# A minibinder against a bacterial TIGR00725 family protein

Target sequence: MKQFYKKQPIIGVIGSGLESAYENKAYKMGKFIAKSGCILLTGGGDGIMKAASKGAFEEGGLVIGILPSDGPDDLRYSKRYPNEYVHIPIYTGMSDARNSINIKSSSIIVAFPGGGTLSEIGLAVKNKKPIVVIGWESFGMDDYGRGSRVYHAEDVDVAKEIVERLLSELEG

Starting binder, 70 residues: SRILEAYRRQAEFLRRFDLDEPIRRAIFRIEEYVLEAHLERGVDRETYEAAARLVAPALFGRDDYEEYLR

Folding the sequences together gives this model.
Amino acid sequence: MKQFYKKQPIIGVIGSGLESAYENKAYKMGKFIAKSGCILLTGGGDGIMKAASKGAFEEGGLVIGILPSDGPDDLRYSKRYPNEYVHIPIYTGMSDARNSINIKSSSIIVAFPGGGTLSEIGLAVKNKKPIVVIGWESFGMDDYGRGSRVYHAEDVDVAKEIVERLLSELEG
Amino acid sequence: SRILEAYRRQAEFLRRFDLDEPIRRAIFRIEEYVLEAHLERGVDRETYEAAARLVAPALFGRDDYEEYLR
């Protein structure tokens, strides 16, 4: 008898910490993640991270931020980390190196365009994590290695469909 | 040290949350990745074990961090 998989999958959302044209779409994705019963995970900053966090927060979802700072008093980051929608901040003290923890902790990653997105795709492939990449069709790469799970989505609605399919696979 | 102080503050912060067990397990797994990453970056095992002793009790109980340490 299968007992209950009452786990709440963690969906990571990654993207620019700077102002982005994708913020409304990130907000919608955060809302969708919460409606799906999943925990939202981000790097805890501004831009895409804050927009997704707001969407999930307003839908009553749990928002975790994996922060670059080593504590709330770390002046290097205190202006922008955590954003106001993070329920649970995880202080790493690892600056940008914390991105691997975001990837390892997520069951599914959704990536919006941003300067760091290419490196995060590589981390997802290395860690065998499914990653849904929105708006990044100009890489020219379609061979990420055998067994890689990189999914390209033109827009947020396609990304939601892919996430739903990936979530159903976790239930199996 | 500065690493232990950061984890002490993290543990104190986590104790203020009333977390359901599935969420506690999720956060503990995240903290395990953080601690392992620090070990890989050259933090010695003694400091790593001290940090683990600060975080795990805030999430679970004393026995859980011993399981993490193997």

The site centres on the target's strand from Ile88 to Tyr91, with nearby loops and a helix bearing Ile101, Lys104 and Ser105. The binder meets it mainly with helices 1 and 2, and all replacements are in the binder. Every structure and outcome here is computed, not measured.

## The central strand and its surroundings

Which way do F13Y and H38R move predicted binding? Neither way, so the start remains the running best. Tyr13 adds a backbone hydrogen bond to target His87. Arg38 trades histidine's packing on target Met94 for a salt bridge to Asp70 and a backbone bond to Tyr91. Binder Ala6 loses its contact, so gains and losses may cancel.

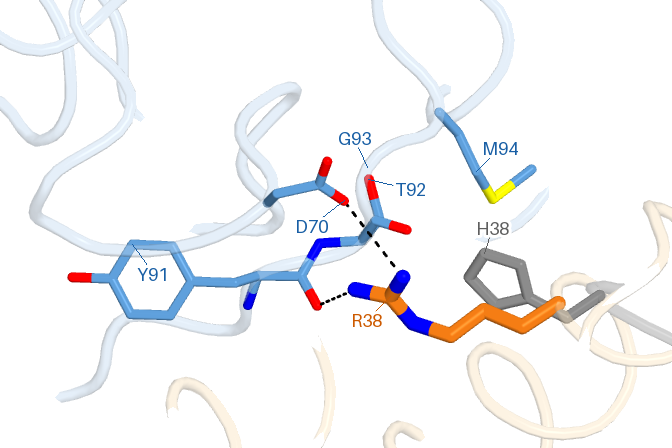
H38R is shown near target Asp70, Tyr91 and Thr92, with the old side chain gray, the new one orange and target residues blue. Here and below, any dashes link polar atoms that lie close in one sampled model; only those that persist from model to model count as bonds in the text.

Are I30S and A37S predicted to make the binder stick better? No, far worse, and the variant cannot be placed confidently. Binder Ile30 normally rests on target Ile64, Ile66, Ile90 and Ser105, and Ala37 on Met94. Small, polar serines probably suit these greasy surfaces poorly.

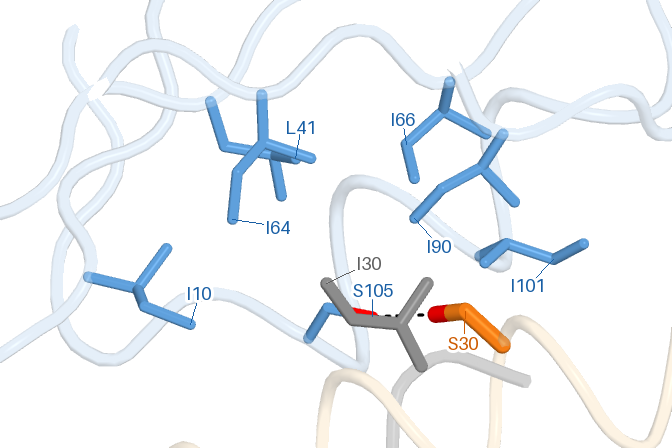
I30S is shown with target Ile64, Ile66, Ile90 and Ser105.

Is the prediction for A6I with E21P better, worse or a tie? Better, and both replacements are kept. Ile6 retains alanine's contact with target Asp70 and also reaches Tyr91. Position 21 has no stable contact either way, though proline may steady the start of helix 2.

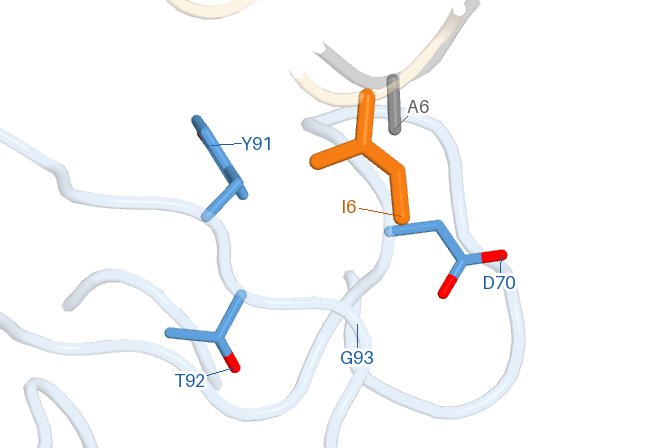
A6I is shown with target Asp70 and Tyr91.

In which direction do E31K and Y33F shift predicted binding? Downward. Position 31 still lies against target Ile90, and position 33 against Lys104 and Ser105, while binder Phe17 loses target Ile88. The charge reversal or the missing hydroxyl could be responsible.

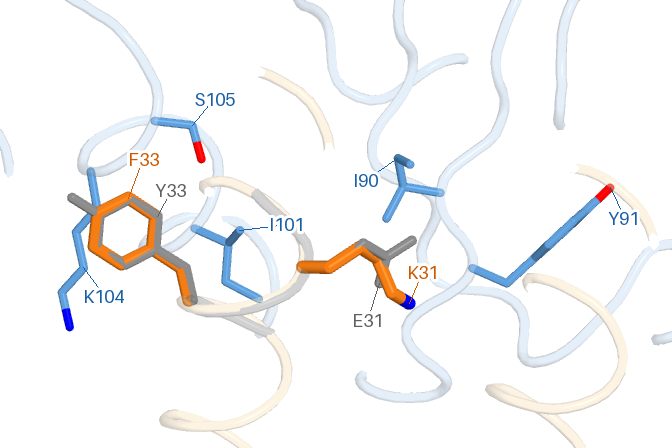
Y33F and E31K are shown with target Ile90, Lys104 and Ser105.

## Helix 1 and the adjoining loop

Should Q10E and F13L tighten binding? No, it is predicted to weaken. Leu13 packs on target Pro89, where Phe13 has no firm contact in the running best. However, Glu10 keeps only glutamine's backbone bond to target Tyr91 and loses the one to Pro89, plausibly because glutamate cannot donate a hydrogen bond.

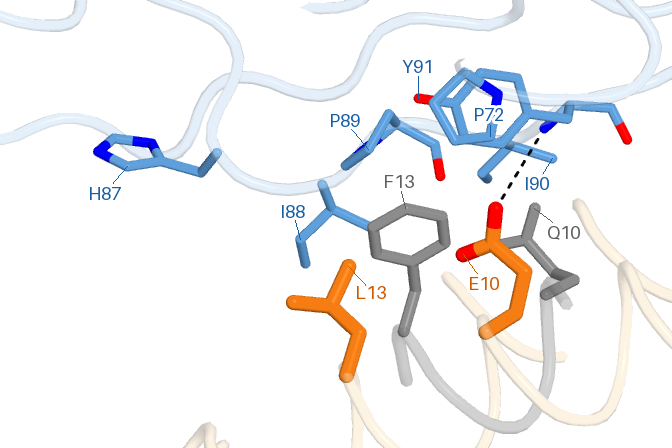
Q10E and F13L are shown with target Pro89, Ile90 and Tyr91.

Do R2H and R9T win, lose or tie in the prediction? They tie. His2 gives up arginine's salt bridge to target Asp70 and backbone bond to Gly93, but also escapes the like charge of Arg76. Thr9 loses the bridge to target Asp73 and only grazes Pro72. These bridges seem to add little overall.

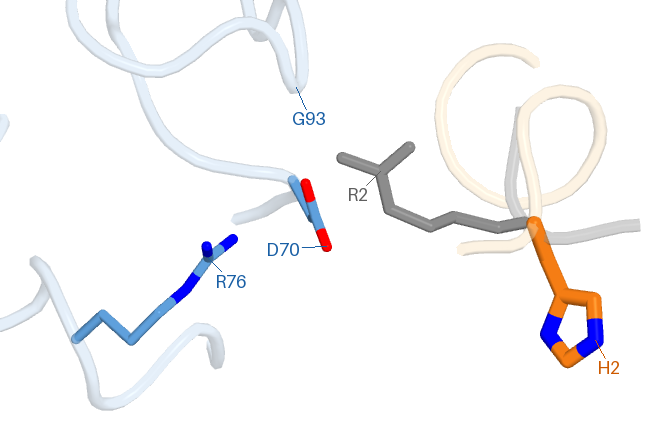
R2H is shown with target Asp70, Arg76 and Gly93.

Where do F13D and D18N take predicted binding? It stays about level. Neither original residue has a lasting contact, Asn18 gains none, and Asp13 just brushes target Tyr91, so there may be little to lose.

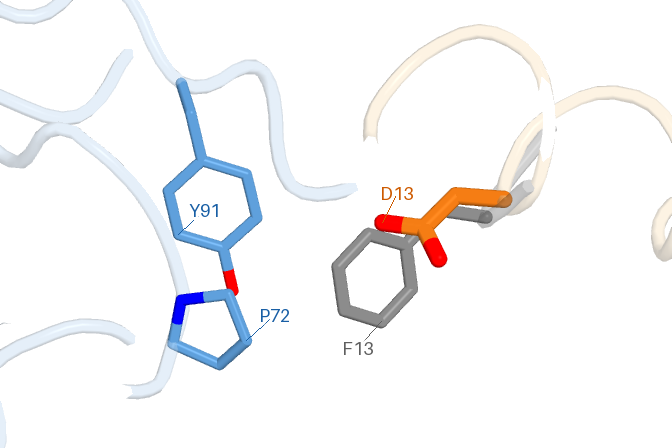
F13D is shown with target Pro72 and Tyr91.

## Where both helices meet the strand

Are L14Y and V34I expected to strengthen binding? Yes, and this variant becomes the running best. Ile34 sits on target Thr92 and Ile101 as valine does, perhaps filling the space more fully. Tyr14 skims target Ile90 as well as the Ile88 that leucine brushes. Binder Tyr33 gains target Ile101, while binder Glu31 and Arg41 lose their packing.

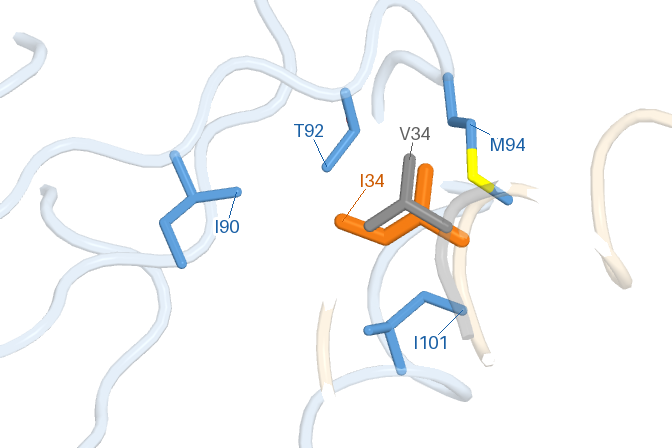
V34I is shown with target Thr92 and Ile101.

How does the prediction rate I30T with I34V? Worse. Thr30 hydrogen-bonds to target Ser105 but no longer reaches Ile64 or Ile66, and Val34 keeps the same partners with less bulk. Binder Gln10 also loses its bond to target Tyr91. Lost hydrophobic packing probably outweighs the additions, which include binder Pro22 meeting target Lys7 and Gln8.

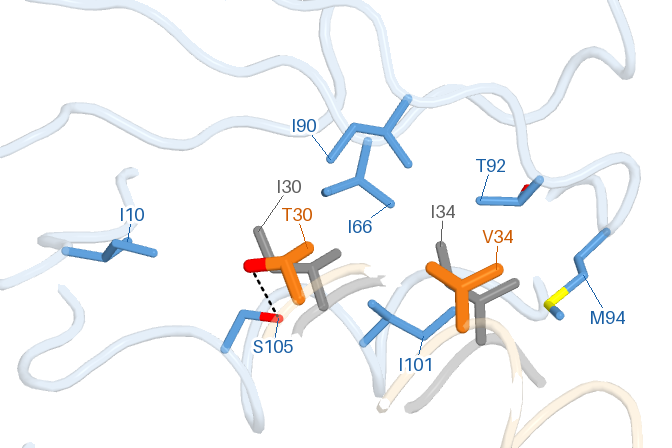
I30T and I34V are shown with target Ile66, Ile90, Ile101 and Ser105.

Does predicted binding rise or fall with R2Y and Q10I? It falls sharply. Tyr2 swaps the salt bridge with target Asp70 for a hydrogen bond. Ile10 packs on target Tyr91 but forfeits glutamine's backbone bonds to Pro89 and Tyr91. Since an earlier variant tolerates losing Arg2, position 10 is the likelier cause.

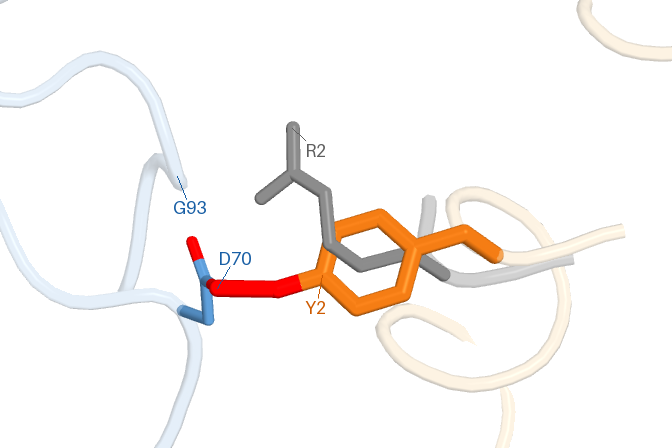
R2Y is shown with target Asp70 and Gly93.

Do Y7F and F13I help the binder hold on? Yes, predicted binding improves, and both are carried forward. Position 7 has no steady contact before or after. Ile13 lies on target Pro89 and Tyr91, whereas phenylalanine now lies on Ile88 and Pro89. Binder Gln10, Phe17 and Leu19 gain packing, while Ile6 and Ile30 lose some, suggesting a closer fit along the strand.

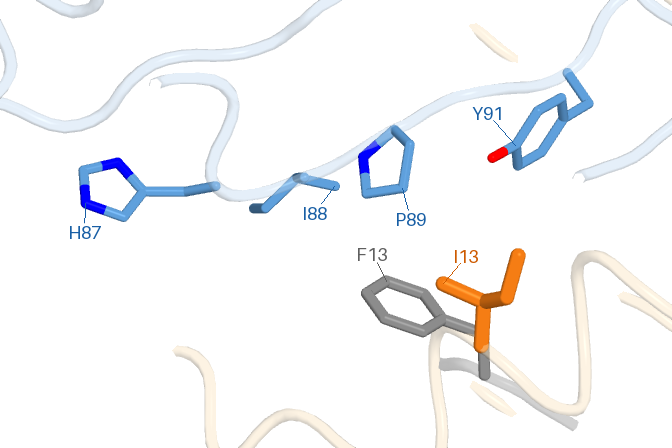
F13I is shown with target Ile88, Pro89 and Tyr91.

## The rim and the strand's backbone

Are A26I and L39K predicted to be a gain, a loss or a tie? A tie. Ile26 rests on target Ile10, which alanine hardly reaches, and position 39 stays out of contact. Binder Ile13 and Leu19 lose packing on the strand, possibly offsetting the gain.

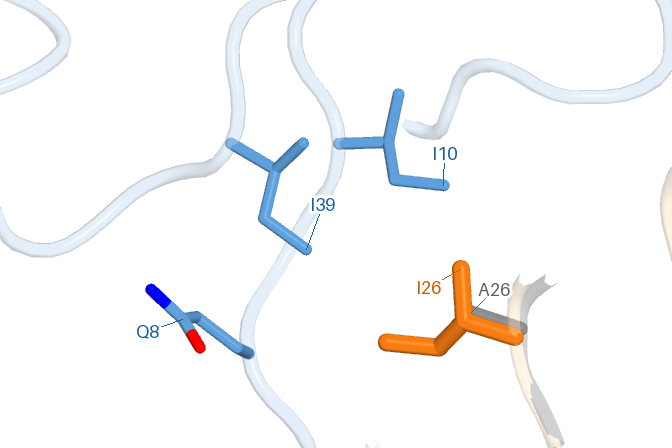
A26I is shown with target Gln8, Ile10 and Ile39.

What direction does predicted binding take with I6R and L19F? It deteriorates. Arg6 exchanges isoleucine's packing on target Asp70 for a backbone bond to Tyr91, without forming a salt bridge. Phe19 meets target Ile88 just as leucine does. The lost packing or the bulkier ring may be the cost.

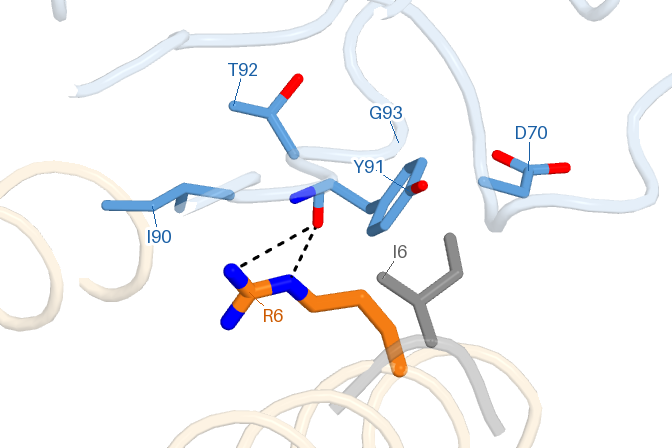
I6R is shown with target Asp70 and Tyr91.

Would D20T and Y33L improve the grip? No, predicted binding stays roughly where it is. Position 20 remains away from the target. Leu33 keeps tyrosine's contacts with target Lys104 and Ser105 but loses Ile101, so a ring seems optional here.

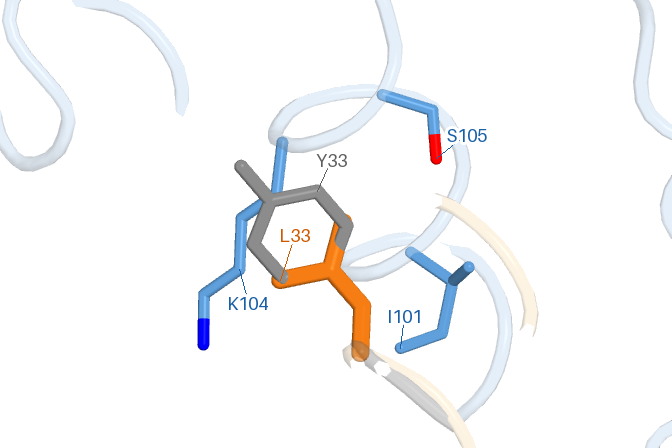
Y33L is shown with target Ile101, Lys104 and Ser105.

Do Q10M and Y14E come out ahead, behind or even in the prediction? Behind. Met10 packs on target Ile90 and Tyr91 but cannot reproduce glutamine's backbone bonds. Glu14 loses tyrosine's light touch on target Ile88 and Ile90. Either could matter, though every variant replacing Gln10 fares worse.

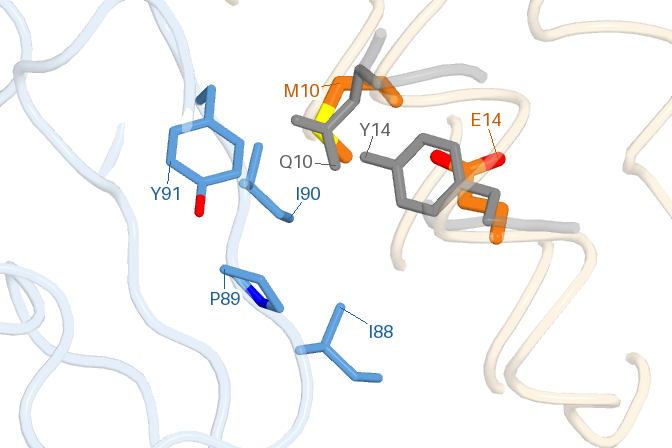
Q10M and Y14E are shown with target Ile88, Pro89, Ile90 and Tyr91.

Which way does predicted binding go with A26I and R62M? It hardly moves. Ile26 again reaches target Ile10 while binder Ile13 and Leu19 lose strand contacts, and position 62, in helix 4, makes no stable contact. The repeat suggests that bulk at 26 merely trades one contact for another.

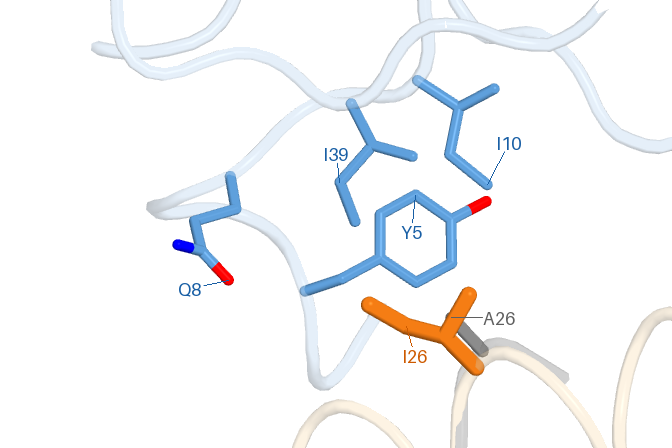
A26I is shown with target Tyr5, Gln8, Ile10 and Ile39.

Are E31K and Y33V predicted to bind more tightly? No, binding worsens. Lys31 grazes target Ile90, as glutamate does, and also Tyr91. Val33 keeps target Ile101 and Lys104 but loses Ser105, and binder Ile30 shifts from target Ile66 and Ser105 toward Ile10 and Ile64. Both variants carrying Lys31 decline, but each also alters position 33, leaving the cause open.

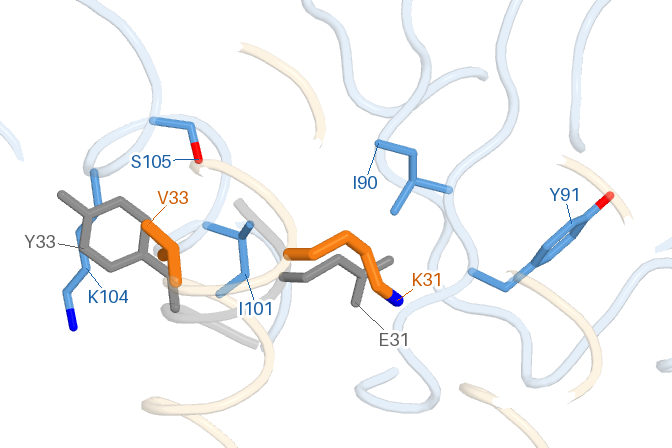
Y33V and E31K are shown with target Ile90, Ile101, Lys104 and Ser105.

## What the target wants

The best design carries A6I, Y7F, F13I, L14Y, E21P and V34I. It is predicted to bind far better than the start, with a confidently modelled interface.

Final sequence: SRILEIFRRQAEIYRRFDLDPPIRRAIFRIEEYILEAHLERGVDRETYEAAARLVAPALFGRDDYEEYLR

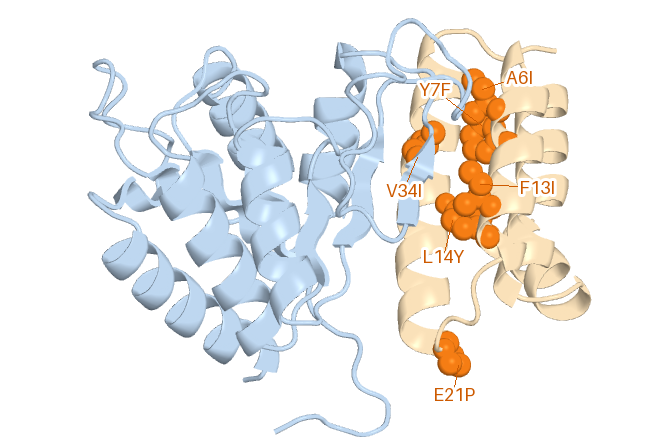
The final complex shows the target in pale blue, the binder in pale orange and the changed side chains as orange spheres.

The predictions favor hydrophobic packing around the target's central strand, anchored by hydrogen bonds to its backbone. Binder Gln10 bonds to target Pro89 and Tyr91, and binder His38 to target Thr92. Binder Ile30 covers target Ile66, Ile90 and Ser105, while binder Phe17, Leu19 and Ile27 gather around target Ile88.

Isoleucine is also favored at binder positions 6, 13 and 34, although each arrives with a second replacement and cannot take sole credit. Position 33 accepts tyrosine or leucine against the target's helix.

The predictions argue against replacing Gln10 or putting small polar residues at 30 and, less certainly, against serine at 37, lysine at 31, arginine at 6 and phenylalanine at 19. Extra bulk at 26 and salt bridges to the target's acidic loop show little predicted benefit.